Nanobody designs against ribonuclease P protein component 4

The target was ribonuclease P protein component 4 from Nanoarchaeota, a subunit of the enzyme that trims the 5′ end of precursor transfer RNA. The site was a largely helical surface in the N-terminal half of the chain, mixing aromatic, aliphatic and charged side chains. The binder was a nanobody of 116 residues. All structures and changes in binding described here came from computation, not experiment.

Target sequence: MKQKKSKYIYDNIAIDRIRYLYKLSIENIDNIDLSRRYIFILWKIKNKARIRLPDDIRNKFCKRCYTPWIIGKTLRIRIRKGRIIYSCLYCGKVKRFIIRKNLKNI

Starting nanobody: EVKLVESGGGLVQPGGSLRLSCAASGSISSDFIMGWYRQTPGKQRDLVADIPSKGSTIYGDSVKGRFTISRDNTKNTVYLQMNSLKPEDTAVYYCYGWDLSLNDYWGQGTQVTVSS

Folding the sequences together gives this model.
Amino acid sequence: MKQKKSKYIYDNIAIDRIRYLYKLSIENIDNIDLSRRYIFILWKIKNKARIRLPDDIRNKFCKRCYTPWIIGKTLRIRIRKGRIIYSCLYCGKVKRFIIRKNLKNI
Amino acid sequence: EVKLVESGGGLVQPGGSLRLSCAASGSISSDFIMGWYRQTPGKQRDLVADIPSKGSTIYGDSVKGRFTISRDNTKNTVYLQMNSLKPEDTAVYYCYGWDLSLNDYWGQGTQVTVSS
Repeated sequence: MKQKKSKYIYDNIAIDRIRYLYKLSIENIDNIDLSRRYIFILWKIKNKARIRLPDDIRNKFCKRCYTPWIIGKTLRIRIRKGRIIYSCLYCGKVKRFIIRKNLKNI
Repeated sequence: EVKLVESGGGLVQPGGSLRLSCAASGSISSDFIMGWYRQTPGKQRDLVADIPSKGSTIYGDSVKGRFTISRDNTKNTVYLQMNSLKPEDTAVYYCYGWDLSLNDYWGQGTQVTVSS
């Protein structure tokens, strides 16, 4: 008998949970520790289910400290030398994007 | 451990209504999320509705405006009121629950058949 590695849950169910937890993280932004907890849990779900985060969520939190990004509250955006620079205002992590041809992914 | 028991499935004509119930027993956490998924043969389970302990209810796109989920916390029971039923709603309906420690619980499923 061949033993297959069982799947944690169906991919669509994992995505439903990820979207729910992201929504909760934003709703609770004024309690930043709780908000970050929800992002950490959705990151665990993504890894356990071995799936890619939805594109509309993937770049909306800090991958260092799990702070959801809200422009002007937890995220600063600057444009320098053909790059968009995201700075996490909670932990100081910086992420840079190339402007040409790739602005759609912001 | 949590046990989920569904009831209320059956055969109904198009345009009719059914009410599904799901009773939860056992160690129910304060962050327990309950809801309904449905499945047709050969397809994956699709979201029908969920009702978290906190926050807004969520519905699948195909059932918005026709189905209503509600929760009775004193009985640890969720209900799914299904109105304006269509043949496309024919499926096995599964009660499910999960918590933020990533424990998952599924009911046995109840058949809903919409046919004239």

Residues are numbered sequentially along each chain, without an antibody numbering scheme. In the starting model, the nanobody's Ile33, Pro52, Ile58 and Trp98 gathered around target Tyr20. From CDR3, Leu100 and Leu102 lay along the target stretch from Tyr38 to Ile45, and Asp104 formed a salt bridge with target Arg17. Framework residues covered target Asn12, Ile13 and Asp16. Each design was made from the best one so far, the baseline, and compared with it.

The first design changed proline 52 to isoleucine in CDR2, and predicted binding was stronger. The proline had rested against target Tyr20, whereas the isoleucine made a backbone hydrogen bond to that residue and touched target Leu24. The binder's Ser56 gained hydrogen bonds to target Tyr20 and Lys23, and its Asp50 met Tyr20 as Trp98 lost touch with it. Proline has a restricted backbone and no amide hydrogen, so removing it may have let the loop settle into a better bonding arrangement. This design became the baseline.

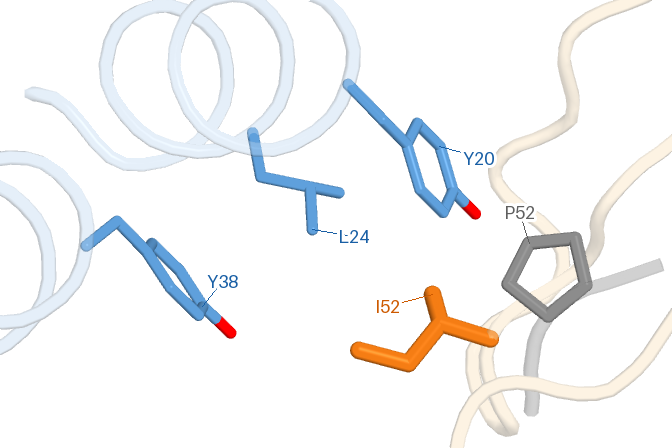
Proline 52 to isoleucine near target Tyr20, Leu24 and Tyr38, with the old side chain in gray, the new one in orange and target residues in blue. Dashes in these pictures mark polar contacts in a single prediction; the description keeps to bonds found in a majority of the models.

Changing serine 101 to glycine in CDR3 was predicted to be strongly deleterious. The serine had no consistent contact with the target, and the glycine only grazed target Ile41 and Ile45. The nanobody shifted, bringing its Trp98 and Leu100 against target Tyr20. It lost the salt bridge from its Asp31 to target Arg37, along with the contacts of Leu47 with target Asp16 and Asp50 with Tyr20. Glycine allows much more backbone freedom, so the serine may have helped hold CDR3 in shape. The baseline was kept.

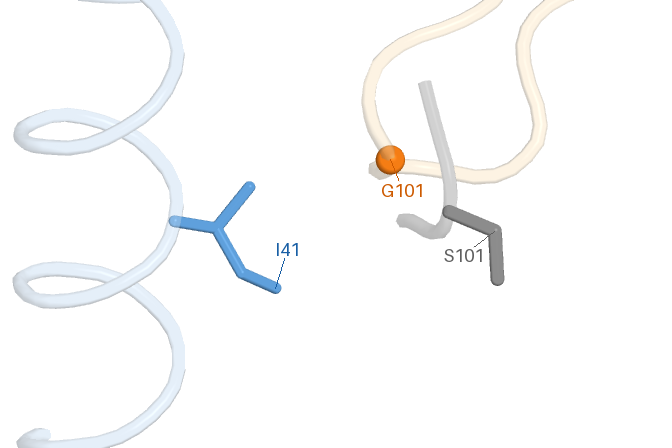
Serine 101 to glycine, shown with target Ile41.

A design with isoleucine 58 to arginine, in CDR2, ranked about level with the baseline. The isoleucine had leaned on target Tyr20, while the arginine made only marginal contact with target Asp16. The pose moved, and framework residues Gln39, Gln44 and Arg45 engaged target Tyr10. In exchange, the binder's Tyr37 lost its hydrogen bond to Asp16, Leu47 left that same residue, and Asp31 lost its bridge to target Arg37. The gains and losses apparently balanced, and the edit was not carried forward.

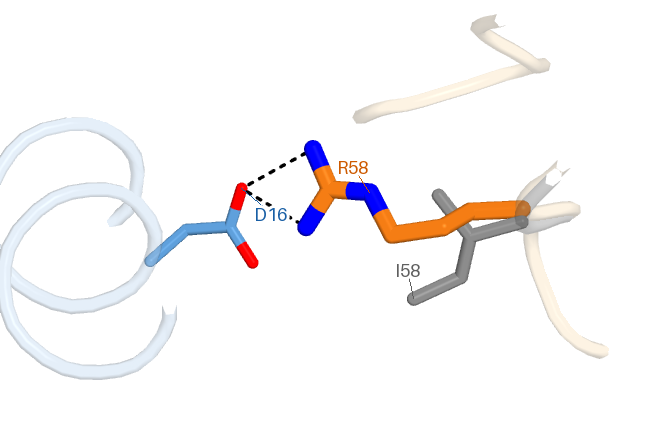
Isoleucine 58 to arginine near target Asp16, with the old binder laid onto the new pose.

With threonine 57 to leucine, also in CDR2, predicted binding was much weaker. The threonine had made a backbone hydrogen bond to target Lys23, but the leucine found no lasting partner. The pose shifted, and the binder's Leu102, over in CDR3, came away from target Tyr8. Threonine's branched side chain favors an extended backbone, and it may have held this segment in position for bonding. The threonine stayed.

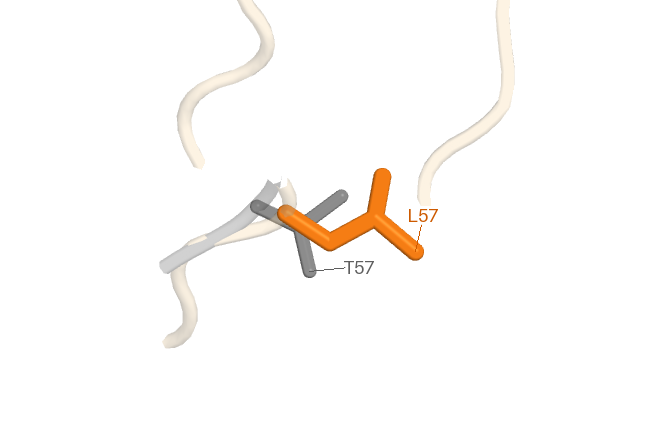
Threonine 57 to leucine, with the old binder laid onto the new pose and no target residue close enough to be drawn.

The neighboring edit, serine 56 to glycine, underperformed by a wide margin in silico. The serine had made a backbone hydrogen bond to target Tyr20 and further hydrogen bonds to target Lys23 and Glu27. With glycine, the nanobody could not be placed reliably, so no new contacts could be trusted. A small hydroxyl can both donate and accept hydrogen bonds, which suits a lysine and glutamate pair. Losing it while loosening the loop plausibly removed an anchor, and the edit was discarded.

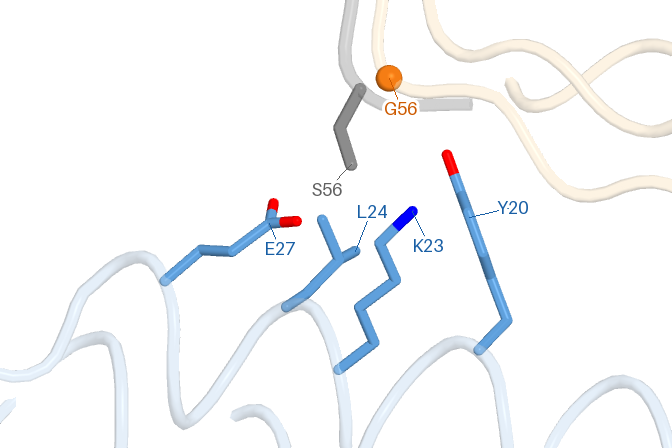
Serine 56 to glycine, shown with target Tyr20, Lys23, Leu24 and Glu27.

The next design combined isoleucine 58 to arginine with aspartate 104 to glutamate in CDR3, and the pair was predicted to be neutral. Arg58 again left target Tyr20, this time forming a salt bridge with target Asp16. Glu104 preserved the aspartate's bridge to target Arg17, and its longer chain also lay against that arginine and target Ile9. The pose shifted as it had with Arg58 alone, with the same trade of contacts. Either acid appeared able to serve Arg17, but neither edit was adopted.

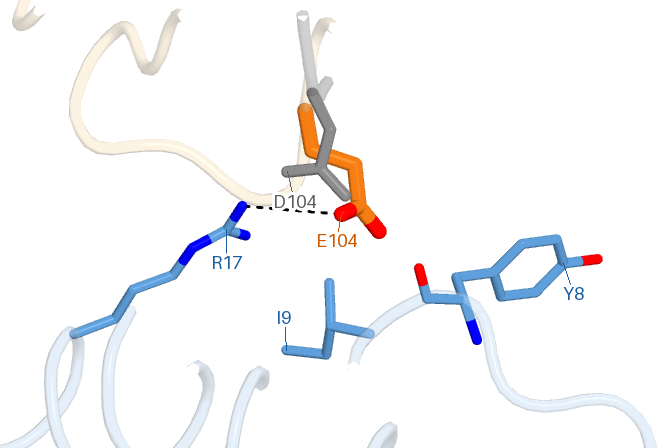
Aspartate 104 to glutamate, shown with target Tyr8, Ile9 and Arg17.

Pairing isoleucine 58 to arginine with leucine 102 to methionine in CDR3 also left the ranking essentially unchanged. Leu102 had touched target Tyr8 and Ile45. The longer, more flexible methionine kept these, reached target Lys44 and Lys48, and made a backbone hydrogen bond to Tyr8. Arg58 bridged to target Asp16, and the familiar shift toward target Tyr10 returned, again at the expense of the binder's Asp31, Tyr37 and Leu47 contacts. The wider reach brought no net benefit in this setting, and the baseline stood.

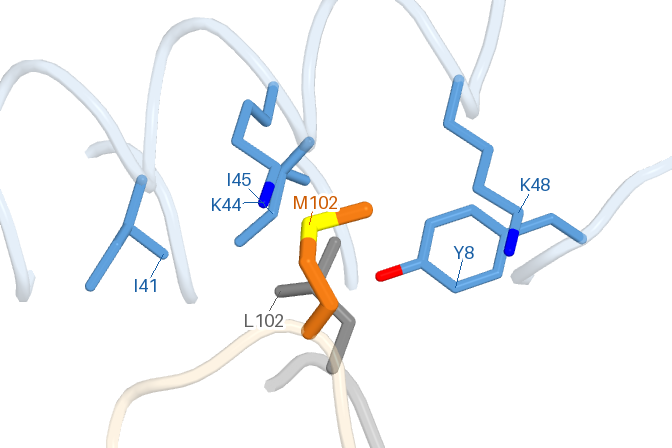
Leucine 102 to methionine, shown with target Tyr8, Ile41, Lys44, Ile45 and Lys48.

In CDR1, isoleucine 33 to valine made little difference to predicted binding. Both side chains sat against target Tyr20, suggesting that either branched hydrophobic residue could cover this part of the ring. A hydrogen bond appeared between the binder's Tyr96 and target Arg17 without lifting the rank. Isoleucine was retained.

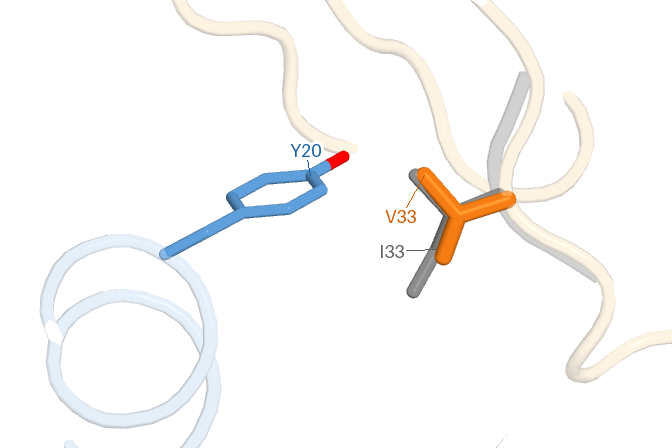
Isoleucine 33 to valine beside target Tyr20.

A design carrying isoleucine 52 to asparagine and leucine 102 to methionine outperformed the baseline in silico. Asn52 kept the backbone hydrogen bond to target Tyr20 but gave up the isoleucine's contact with target Leu24, so that hydrophobic contact seemed dispensable. Met102 again extended beyond target Tyr8 and Ile45 to Lys44 and Lys48, whose long carbon chains can accommodate a nonpolar neighbor. This comparison alone could not divide the credit between the edits. Both entered the new baseline.

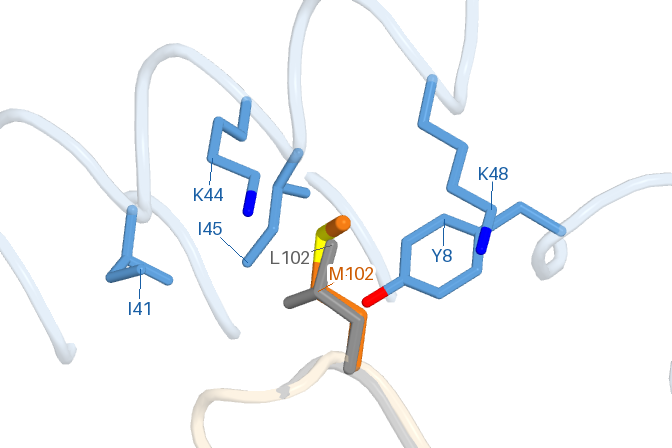
Leucine 102 to methionine in the design that also carried Asn52, shown with target Tyr8, Ile41, Lys44, Ile45 and Lys48.

Changing tyrosine 96 to isoleucine, at the base of CDR3, was predicted to be beneficial. Old and new side chains alike only brushed target Arg17, so the contacts did not explain the gain. A smaller, branched residue may have suited the strand leading into the loop, though that remained conjecture. The baseline now included Ile96.

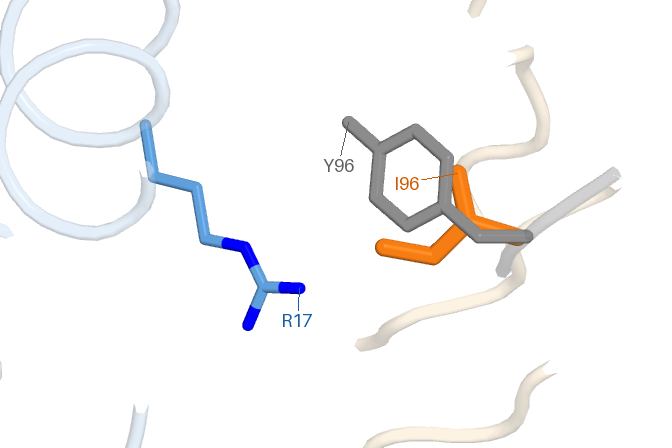
Tyrosine 96 to isoleucine near target Arg17.

Back in CDR2, aspartate 50 to methionine ranked neither higher nor lower. The aspartate had lain against target Tyr20, and the methionine did the same while also reaching target Asp16. Removing a negative charge near an acidic target residue might have been expected to help, but no advantage emerged and the edit was left out.

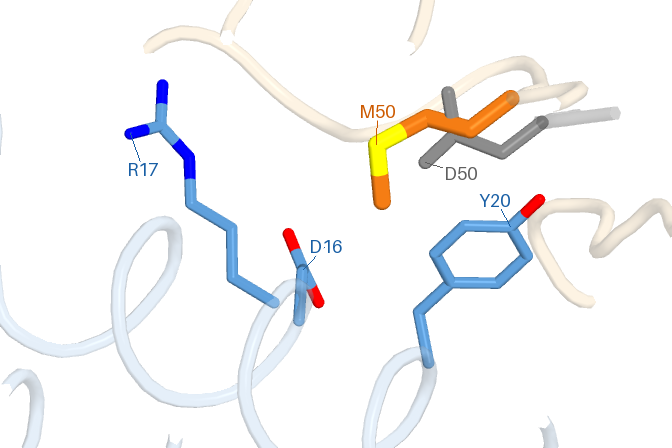
Aspartate 50 to methionine, shown with target Asp16, Arg17 and Tyr20.

Aspartate 50 to asparagine was likewise predicted to be neutral. The amide, similar in size but uncharged, kept the contact with target Tyr20. The charge at this position thus appeared to matter little, and the aspartate remained.

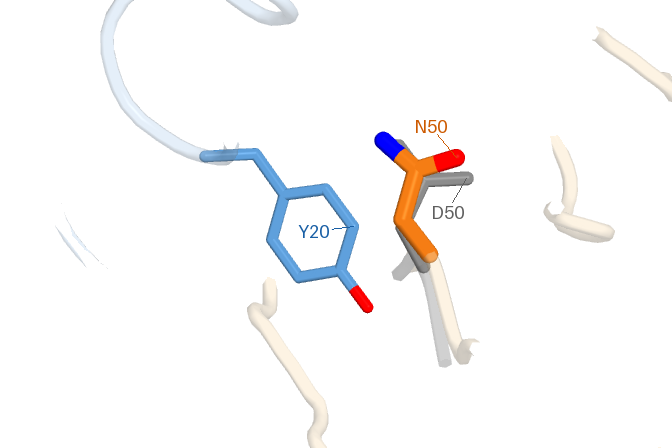
Aspartate 50 to asparagine beside target Tyr20.

Reverting methionine 102 to leucine gave about the same predicted binding. Where the methionine had spanned target Tyr8, Lys44, Ile45 and Lys48, the leucine held only Ile45. The extra reach evidently counted for little, which pointed to Asn52 as the likelier source of the earlier paired gain, although this comparison was made with Ile96 present. Methionine stayed in the baseline.

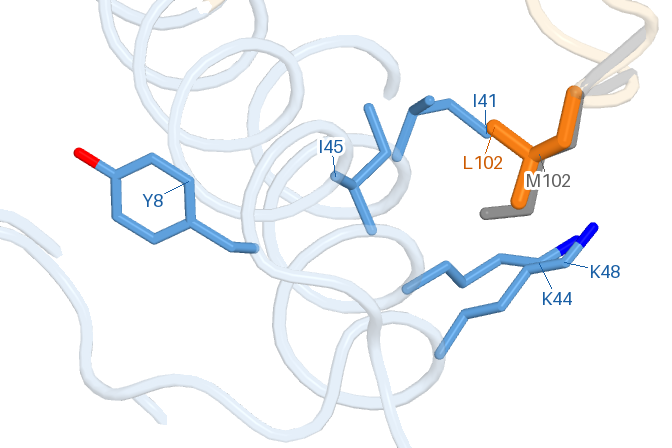
Methionine 102 to leucine, shown with target Tyr8, Ile41, Lys44, Ile45 and Lys48.

A design with aspartate 50 to serine performed on a par with the baseline in silico. The shorter side chain scarcely reached target Tyr20, and the binder's Trp98 also lost contact with that ring. Together with the methionine and asparagine results, this suggested that position 50 tolerated a range of sizes and polarities. The edit was not kept.

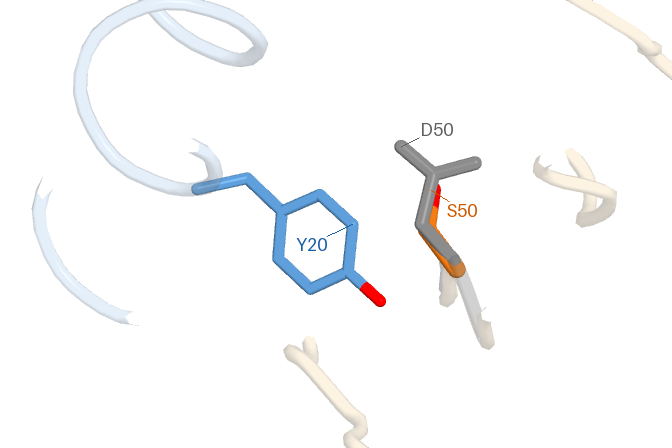
Aspartate 50 to serine near target Tyr20.

Changing isoleucine 58 to phenylalanine had no clear effect on rank. The aromatic ring maintained the contact with target Tyr20 and added one with target Arg19, but the binder's Ser56 lost its hydrogen bond to target Lys23. These changes may have offset each other, and the baseline kept its isoleucine.

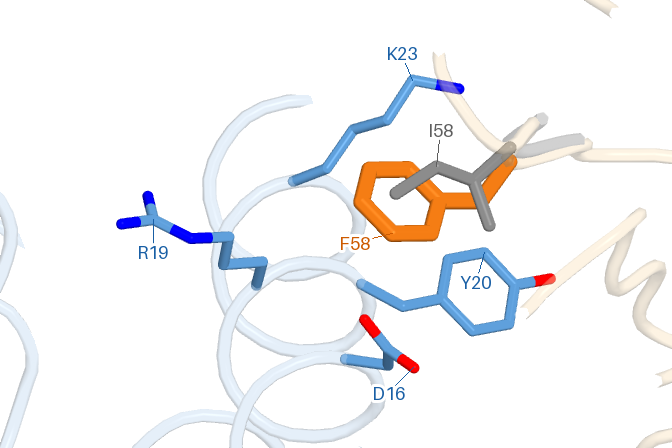
Isoleucine 58 to phenylalanine, shown with target Asp16, Arg19, Tyr20 and Lys23.

For serine 56 to proline, predicted binding was weaker. The proline retained the backbone hydrogen bond to target Tyr20 and met target Leu24, but could not replace the serine's bonds to target Lys23 and Glu27. The binder's Asp50 also parted from Tyr20. Both flexible glycine and rigid proline had now ranked below serine, implicating the missing hydroxyl, with proline's smaller penalty perhaps reflecting the contacts it could still make. Serine was kept.

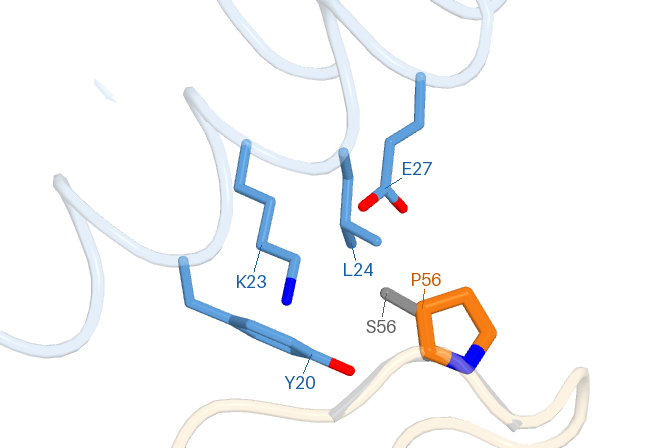
Serine 56 to proline, shown with target Tyr20, Lys23, Leu24 and Glu27.

The best design overall differed from the start by proline 52 to asparagine, tyrosine 96 to isoleucine and leucine 102 to methionine. It ranked far higher than the starting nanobody, and its interface was predicted with confidence.

Final nanobody: EVKLVESGGGLVQPGGSLRLSCAASGSISSDFIMGWYRQTPGKQRDLVADINSKGSTIYGDSVKGRFTISRDNTKNTVYLQMNSLKPEDTAVYYCIGWDLSMNDYWGQGTQVTVSS

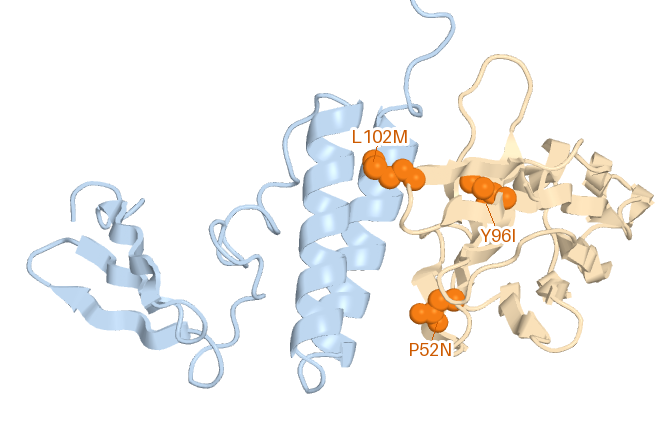
The whole final complex, with the target in pale blue, the binder in pale orange and the side chains that differ from the start as orange spheres.

The predictions favored a binder that surrounded target Tyr20 with hydrophobic side chains at positions 33, 58 and 98 and reached it through backbone hydrogen bonds from CDR2. They favored a small hydroxyl at 56 for target Lys23 and Glu27, threonine beside it, and asparagine or isoleucine over proline at 52. In CDR3 they favored isoleucine at 96 and serine at 101, while accepting leucine or methionine at 102 against target Ile45 and either acid at 104 opposite target Arg17. The final model also relied on contacts that were never edited directly: Asp31 with target Arg37, Leu100 with target Tyr38 and Ile41, and framework Tyr37 and Trp106 around target Ile13. The edits at 33, 50 and 58 offered no predicted gain, even when they added contacts. The substitutions to avoid, on these predictions, were glycine at 56 or 101, leucine at 57 and, less severely, proline at 56.